Substitutions in a nanobody against a DUF222 domain protein

The target was a DUF222 domain-containing protein from Pseudoclavibacter, with this sequence: MVHELVARRRVLDAALVEIAGELLRREGETPRSETVARKAGFRNLPAMFEQVLGVKPVEANTLVKVAEATRERMSVTGEPIPPAYAEVSRAVASGVMSVAQAAAITKGLEQTRNRVDVEDVARAEAELVASAC

The starting nanobody, numbered sequentially like the target, was: QVQLVESGGGLVQPGGSLRLSCVDSRSIFYTSTRNWYRQAPGKERELVAALFGDSKLKYADSVKGRFTISRDNAKNTVYLQMRDLKPEDTAVYYCNLESKLEDDDDPWGQGTQVTVSS

Structure prediction before any mutation:
């Protein structure tokens, strides 16, 4: 019973992260005054999610930060770039990781990212994802 | 918390080159716009170059073809490569993050002086 509810919650969380990621992509390509959130009457995307989902500001911010960390990206030449945290992205999308777990991992990695090389960050991500799941 | 830090300014002759760096260790968010502004003595601060989101670039007409904005995501660093510098480019250069996710307070660095002297 509880396991089935958690699995359903994880599917809904993955869908929310995906929607938030797409909105972030669209907003990144527009001036601040013309964003989706601003046109809908909200100061920014977290404020919109706070209202629409009926959650506290910290929860809305957490969703948006995880979505930014896990969304597909694009190079200046129009070629796709993998997410900043591809292992976290796969774990959330497959329903094996919660938004809260993803947030804890990405926040920790962000705090060390400037002090280590790319391969070390990728290895740490993979280990943290494996440990959390 | 951690703030924007510009570096790479200096004195250079006309026609010379400099590369400015701006370190922001707070985030790798591509949704924000990364801007370079400049302000000459007695003048208004003006936009020089911008990187919108993942991939969209904008340059002031006065610097097109001479300046290139770029980004190293692993180091959370934005660069402004300046070539064919002219006396008119003399200014303090500021890096700025325009966030679409936070309050409207855009963080500014302290700036780096670029002087092009003939």
């Amino acid at each position: 019973m509880v396991h089935e509810l958690v699995a359903r919650r994880r599917v809904l969380d993955a869908a929310l992260v995906e929607i938030a990621g797409e909105l972030l992509r669209r907003e990144g390509e527009t001036p601040r005054s013309e964003t989706v959130a601003r046109k809908a009457g909200f100061r920014n995307l977290p404020a919109m999610f706070e209202q629409v989902l009926g959650v506290k500001p910290v929860e809305a911010n957490t969703l948006v930060k995880v979505a930014e960390a896990t969304r597909e990206r694009m190079s200046v030449t129009g070629e796709p770039i993998p997410p900043a945290y591809a292992e976290v992205s796969r774990a959330v999308a497959s329903g094996v990781m919660s938004v809260a777990q993803a947030a804890a991992i990405t926040k920790g990695l962000e705090q060390t990212r400037n002090r280590v090389d790319v391969e070390d960050v990728a290895r740490a991500e993979a280990e943290l994802v494996a440990s959390a799941c | 918390q951690v703030q924007l830090v510009e570096s790479g300014g200096g004195l250079v002759q006309p026609g010379g080159s400099l590369r400015l760096s701006c370190v922001d260790s707070r985030s790798i968010f591509y949704t924000s716009t990364r801007n370079w502004y400049r302000q000459a003595p007695g003048k208004e601060r003006e936009l020089v170059a911008a990187l919108f989101g993942d991939s969209k670039l904008k340059y002031a007409d006065s610097v097109k073809g001479r300046f290139t904005i770029s980004r190293d995501n692993a180091k959370n660093t934005v660069y402004l490569q300046m070539r064919d510098l002219k006396p008119e480019d003399t200014a303090v250069y500021y890096c700025n993050l325009e966030s679409k996710l936070e309050d409207d307070d855009d963080p500014w660095g302290q700036g780096t002086q670029v002087t092009v002297s003939s």

All structures and binding outcomes here were computed, and none was measured in an experiment.

The first design combined S32H, D54Y and L101S, and predicted binding was far weaker, with no convincing placement on the target. The binder's S32 had made no lasting contact. Its D54, in CDR2, had formed a salt bridge with target R71, and its L101, in CDR3, had rested on target L24 and V64. Removing a charge and a hydrophobic contact could both have been costly, but we could not separate the effects, and the starting sequence remained the working design.

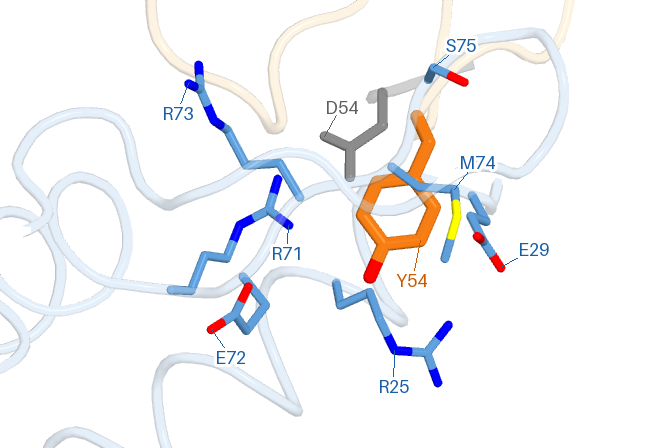
D54Y laid onto the earlier pose near target R71, R73 and M74, with the old side chain gray, the new one orange and target residues blue. In every panel, a dashed line is a polar contact in that particular model; a bond that most other predictions lack is treated as absent in the text.

Next came R26D, Y30R and L51H, which together were flagged for a large predicted loss of affinity. Again no reliable complex emerged. The binder's R26 and L51 had only grazed target E110 and V76, respectively, whereas Y30, in CDR1, had lain against target R73 and hydrogen-bonded through its backbone to E68. That made Y30R a natural suspect, although this design could not single it out.

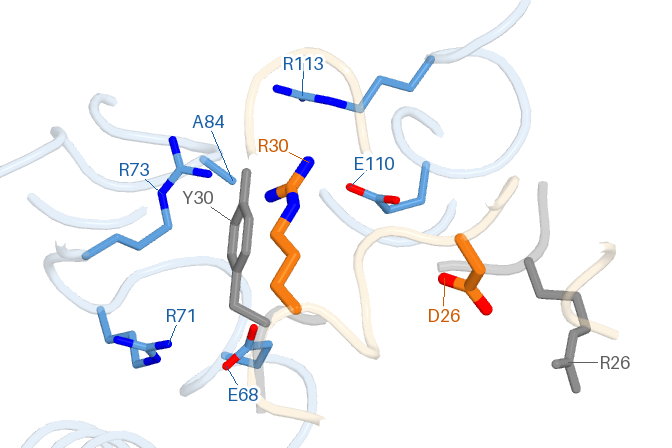
Y30R and R26D, with target E68, R73, E110 and R113.

Relative to the working design, the combination of Y30P, S55D and K100E was predicted to bind far worse, and its position on the target was unresolved. The binder's K100 had hydrogen-bonded to the backbone of target E27, G28 and T30. Lysine can donate to backbone carbonyls, and glutamate cannot. Proline also removed the ring that had met target R73, while aspartate put a charge beside target V76. Any of these could have contributed.

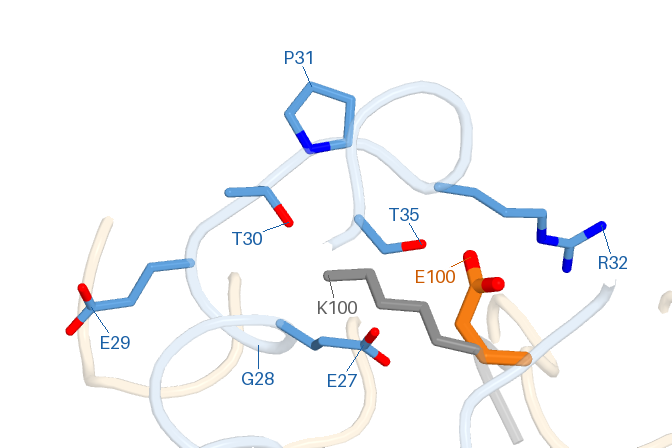
K100E laid onto the earlier pose, with target E27, G28, T30 and R32.

With S55D alone, the verdict was much poorer predicted binding, still without a credible pose. The small, neutral serine in CDR2 had sat against target V76. A carboxylate is costly to pull out of water, and valine offers it nothing in return, which may explain the loss. This substitution could have sufficed to undo the previous design, though that did not clear its companions.

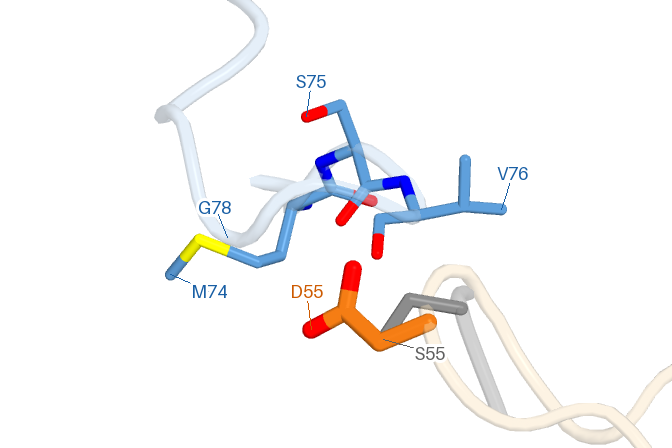
S55D laid onto the earlier pose, with target M74, S75 and V76.

The S99N variant gained predicted affinity and became the working design. Serine and asparagine at this CDR3 position made the same backbone hydrogen bond to target R32, so the local contact did not explain the gain. The differences lay elsewhere. In the binder's CDR1, Y30 settled against target E68 and A84, and I28 traded target R113 for A69, while in CDR2, D54 let go of target M74. Asparagine may have adjusted how the loops sat together.

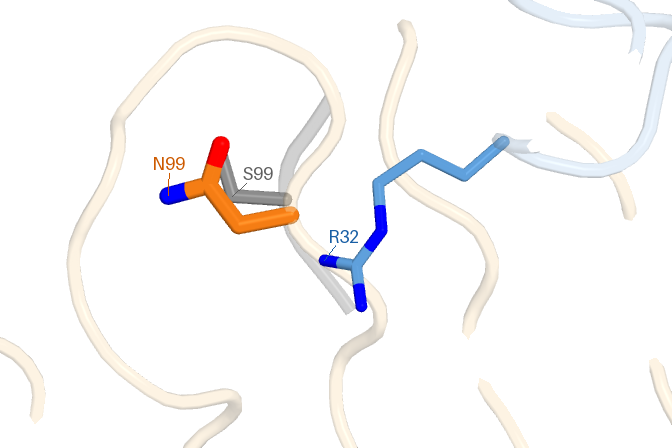
S99N beside target R32.

After T31L, in CDR1, predicted binding was weaker. Threonine had nestled against target L24, E27 and G28, with side-chain hydrogen bonds to E68 and R71. Leucine still touched L24 and kept the backbone bond to E68, but it had no hydroxyl for the polar partners. The neighboring binder Y30 also lost its hydrogen bond to target E68. I would infer that this site suited a small polar residue better than a larger hydrophobic one.

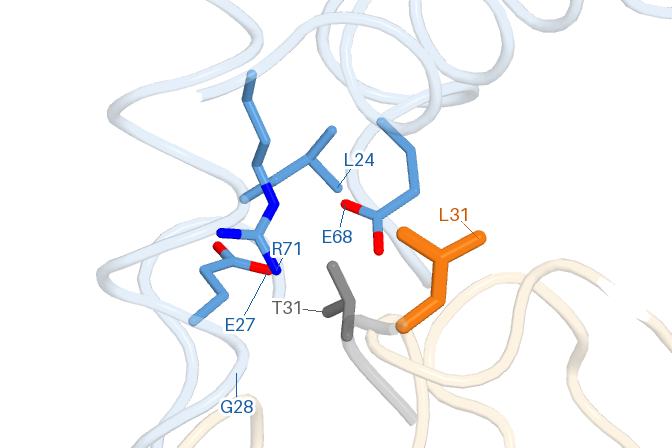
T31L with target L24, E27, E68 and R71.

I28D raised a flag for a large drop in predicted affinity, and the nanobody found no dependable pose. Isoleucine, in CDR1, had leaned on target A69 and E110. Aspartate offered less nonpolar surface and would have brought a negative charge close to that glutamate, so both lost packing and repulsion were plausible causes.

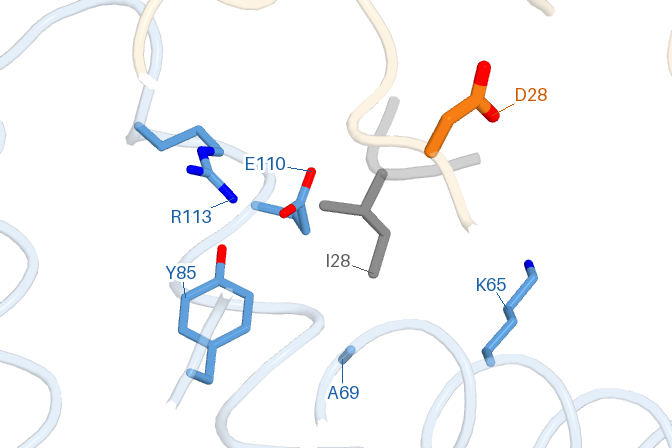
I28D laid onto the earlier pose, with target A69, Y85 and E110.

Compared with the working design, L101T was expected to bind worse. The binder's backbone hydrogen bond to target N44 survived, but the shorter threonine no longer reached target L24 and V64. Binder I28 also slipped away from target A69 and E110. Leucine's reach into a hydrophobic patch apparently mattered, a reading consistent with the earlier design containing L101S.

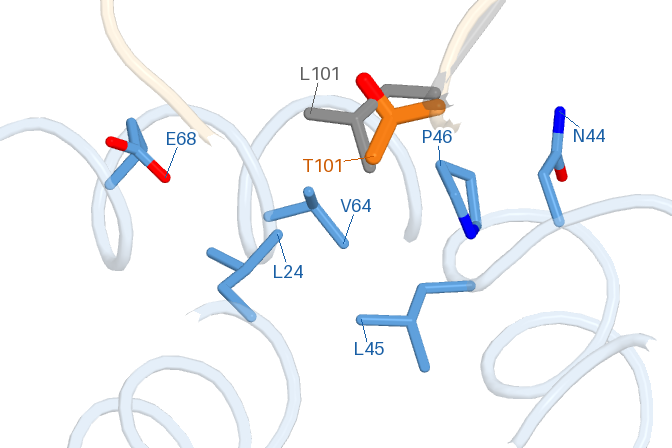
L101T with target L24, N44 and V64.

For T33H, the result was poorer predicted binding. This CDR1 threonine had only brushed target T30, and histidine touched G28, T30 and P31 just as lightly. Binder E98 gained a salt bridge with target R32, but the binder lost the contacts of I28 with A69, T31 with E27 and F52 with T30. The ring may have nudged its neighbors out of place without finding a firm contact itself.

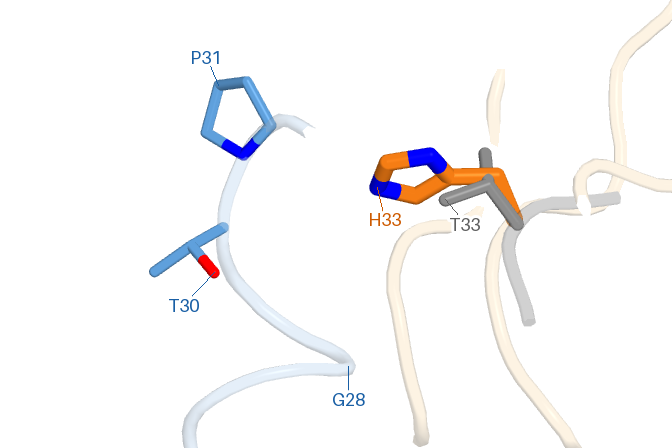
T33H beside target G28, T30 and P31.

The G53Y variant lost a great deal of predicted affinity, leaving no trustworthy complex. The binder's glycine, in CDR2, had made a backbone-to-backbone hydrogen bond with target G28. Two glycines can approach very closely, and glycine also permits backbone angles that other residues resist. Tyrosine probably either crowded this approach or distorted the loop.

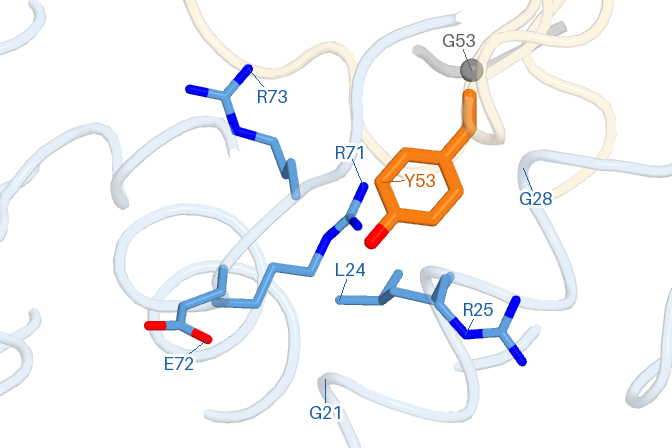
G53Y laid onto the earlier pose, with target L24, R25, G28 and R71.

Binding after E102D was predicted to be stronger, and the working design now carried it along with S99N. Both acids at this CDR3 position only skimmed target N44. Next door, however, binder D103 gained a salt bridge with target R38, while binder E98 gave up a hydrogen bond to the backbone of target R32. Shortening the side chain while keeping its charge may have helped the loop present D103 to the arginine.

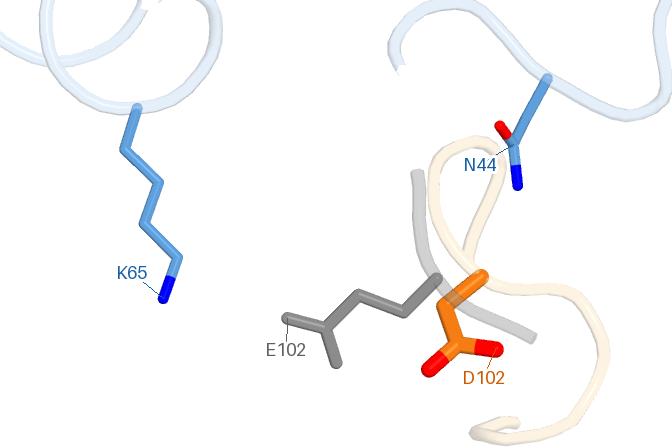
E102D with target N44 and K65.

T31Y, G53N and E98L together were flagged for a severe predicted loss, with no settled binding position. Binder T31 lost the hydroxyl placed to meet target E68 and R71, G53 acquired a side chain beside target G28, and E98 lost its charge beside target R32. The first two echoed earlier losses on enlarging those positions, but no individual substitution could be blamed here.

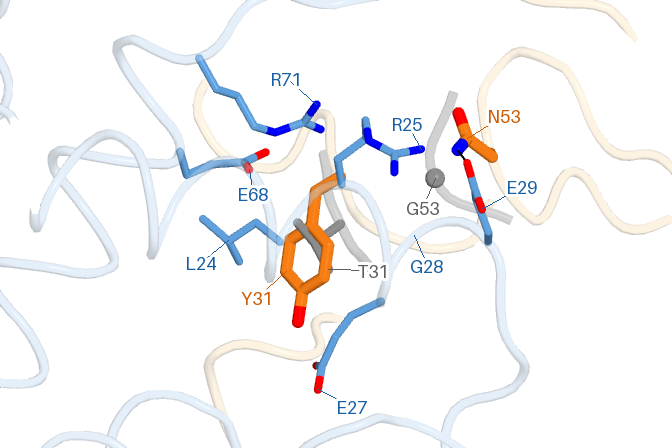
T31Y and G53N, with target L24, G28, E68 and R71.

Set against the working design, Y30R on its own was predicted to bind far worse and yielded no reliable pose. By now the binder's tyrosine lay against target E68, R73 and A84. Arginine might have paired with E68, but it would also have faced the positive R73, and it lacked the aromatic ring. The result suggested that a broad, neutral side chain suited this mixed surface, and it supported our earlier suspicion of Y30R.

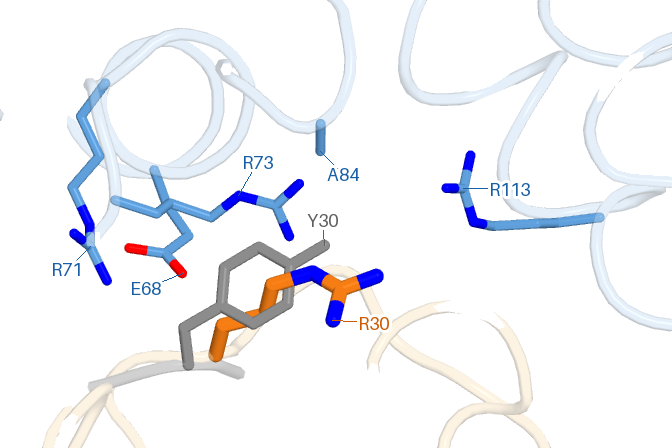
Y30R with target E68, R73 and A84.

The outcome for R34I, F52L and L57A was improved predicted binding, and all three entered the working design. Position 34, in CDR1, made no lasting contact as either residue. In CDR2, leucine kept phenylalanine's packing on target T30 and P31, while alanine at 57 largely withdrew from target V76. Elsewhere, binder D54 gained packing on target R73, K56 bonded to the backbone of target E29, and framework N73 met target I81. Smaller side chains may have let this face settle closer, but the credit belonged to the set.

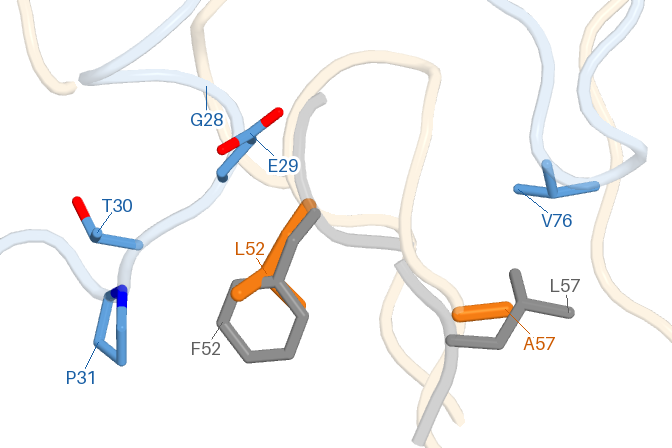
F52L and L57A, with target T30, P31 and V76.

The variant with R26K, Y30D and K100R lost much of its predicted affinity and could not be placed with confidence. Both exchanges between lysine and arginine preserved charge, although arginine at binder position 100 might have fitted poorly against the backbone of target E27, G28 and T30. Y30D replaced the ring with an acid near target E68. That fitted the earlier losses at position 30, without isolating the cause.

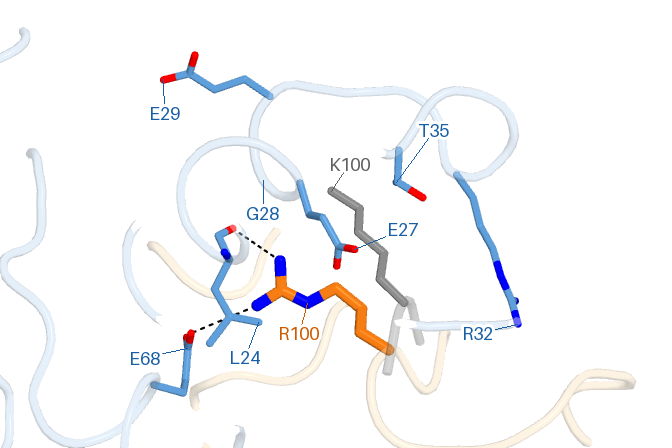
K100R with target E27, G28, R32 and T35.

With I28F, predicted binding was about the same, so the working design kept isoleucine. Phenylalanine preserved the contacts with target E68, A69 and E110 and reached Y85 as well, while binder K75 gained a backbone hydrogen bond to target N114. The added contacts brought no clear benefit. Taken with I28D, this suggested that the site favored a hydrophobic residue but was tolerant about its shape.

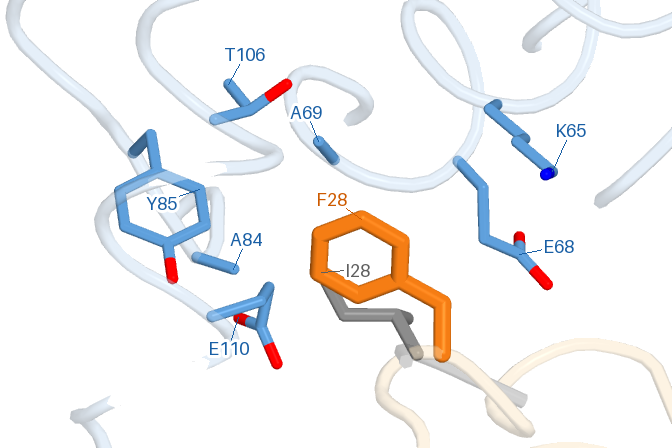
I28F with target E68, A69, Y85 and E110.

N99A drew a flag for a large predicted loss of affinity. Alanine retained the backbone hydrogen bond to target R32, as serine and asparagine had. Yet binder Y30 lost its hydrogen bond to target E68 and its packing on E68 and A84, and new CDR2 contacts with target E29 and M74 evidently did not compensate. Since Y30 had gained that packing with S99N, asparagine seemed to support CDR1 indirectly, though the contacts did not reveal how.

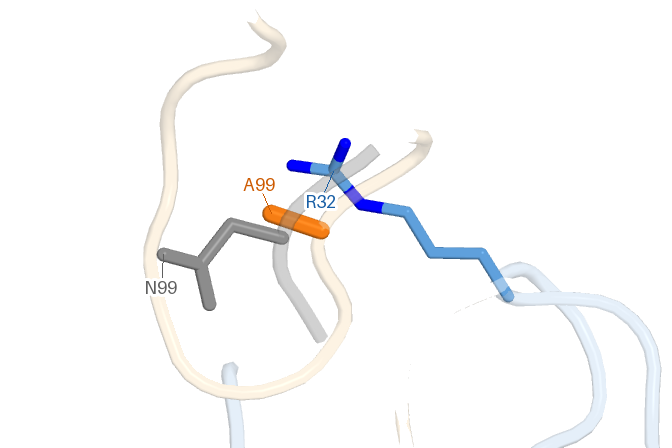
N99A beside target R32.

The best design overall therefore carried R34I, F52L, L57A, S99N and E102D. It was predicted to bind far better than the start, with moderate confidence in the modelled interface. Its sequence was: QVQLVESGGGLVQPGGSLRLSCVDSRSIFYTSTINWYRQAPGKERELVAALLGDSKAKYADSVKGRFTISRDNAKNTVYLQMRDLKPEDTAVYYCNLENKLDDDDDPWGQGTQVTVSS

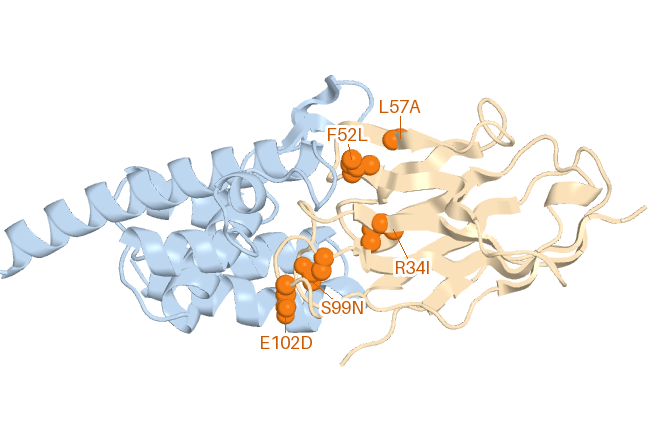
The final complex, with the target pale blue, the binder pale orange and the side chains that differ from the start as orange spheres.

So what did this target want from a binder? In CDR1, the predictions favored a hydrophobic residue at 28, either isoleucine or phenylalanine, against target A69 and E110. They favored tyrosine at 30 against target E68, R73 and A84, and a small hydroxyl-bearing threonine at 31 for target E68 and R71. In CDR2, they favored glycine at 53 against target G28, and the combination of L52 and A57 with I34 from CDR1. Binder D54 ended in a salt bridge with target R73, though it was never changed alone.

In CDR3, the predictions favored asparagine at 99, leucine at 101 to reach target L24 and V64, and aspartate at 102. The final model also had binder K100 bonding to the target backbone around G28, and binder D103 and D106 pairing with the target's arginines, R38 and R43 for the former and R32 for the latter. Those roles rested on modelled contacts rather than isolated substitutions.

The predictions argued against aspartate at binder positions 28 and 55, arginine at 30, extra bulk at 31, 33 and 53, alanine at 99 and a shorter side chain at 101. They favored preserving the closely fitted contacts and refining the residues beside them.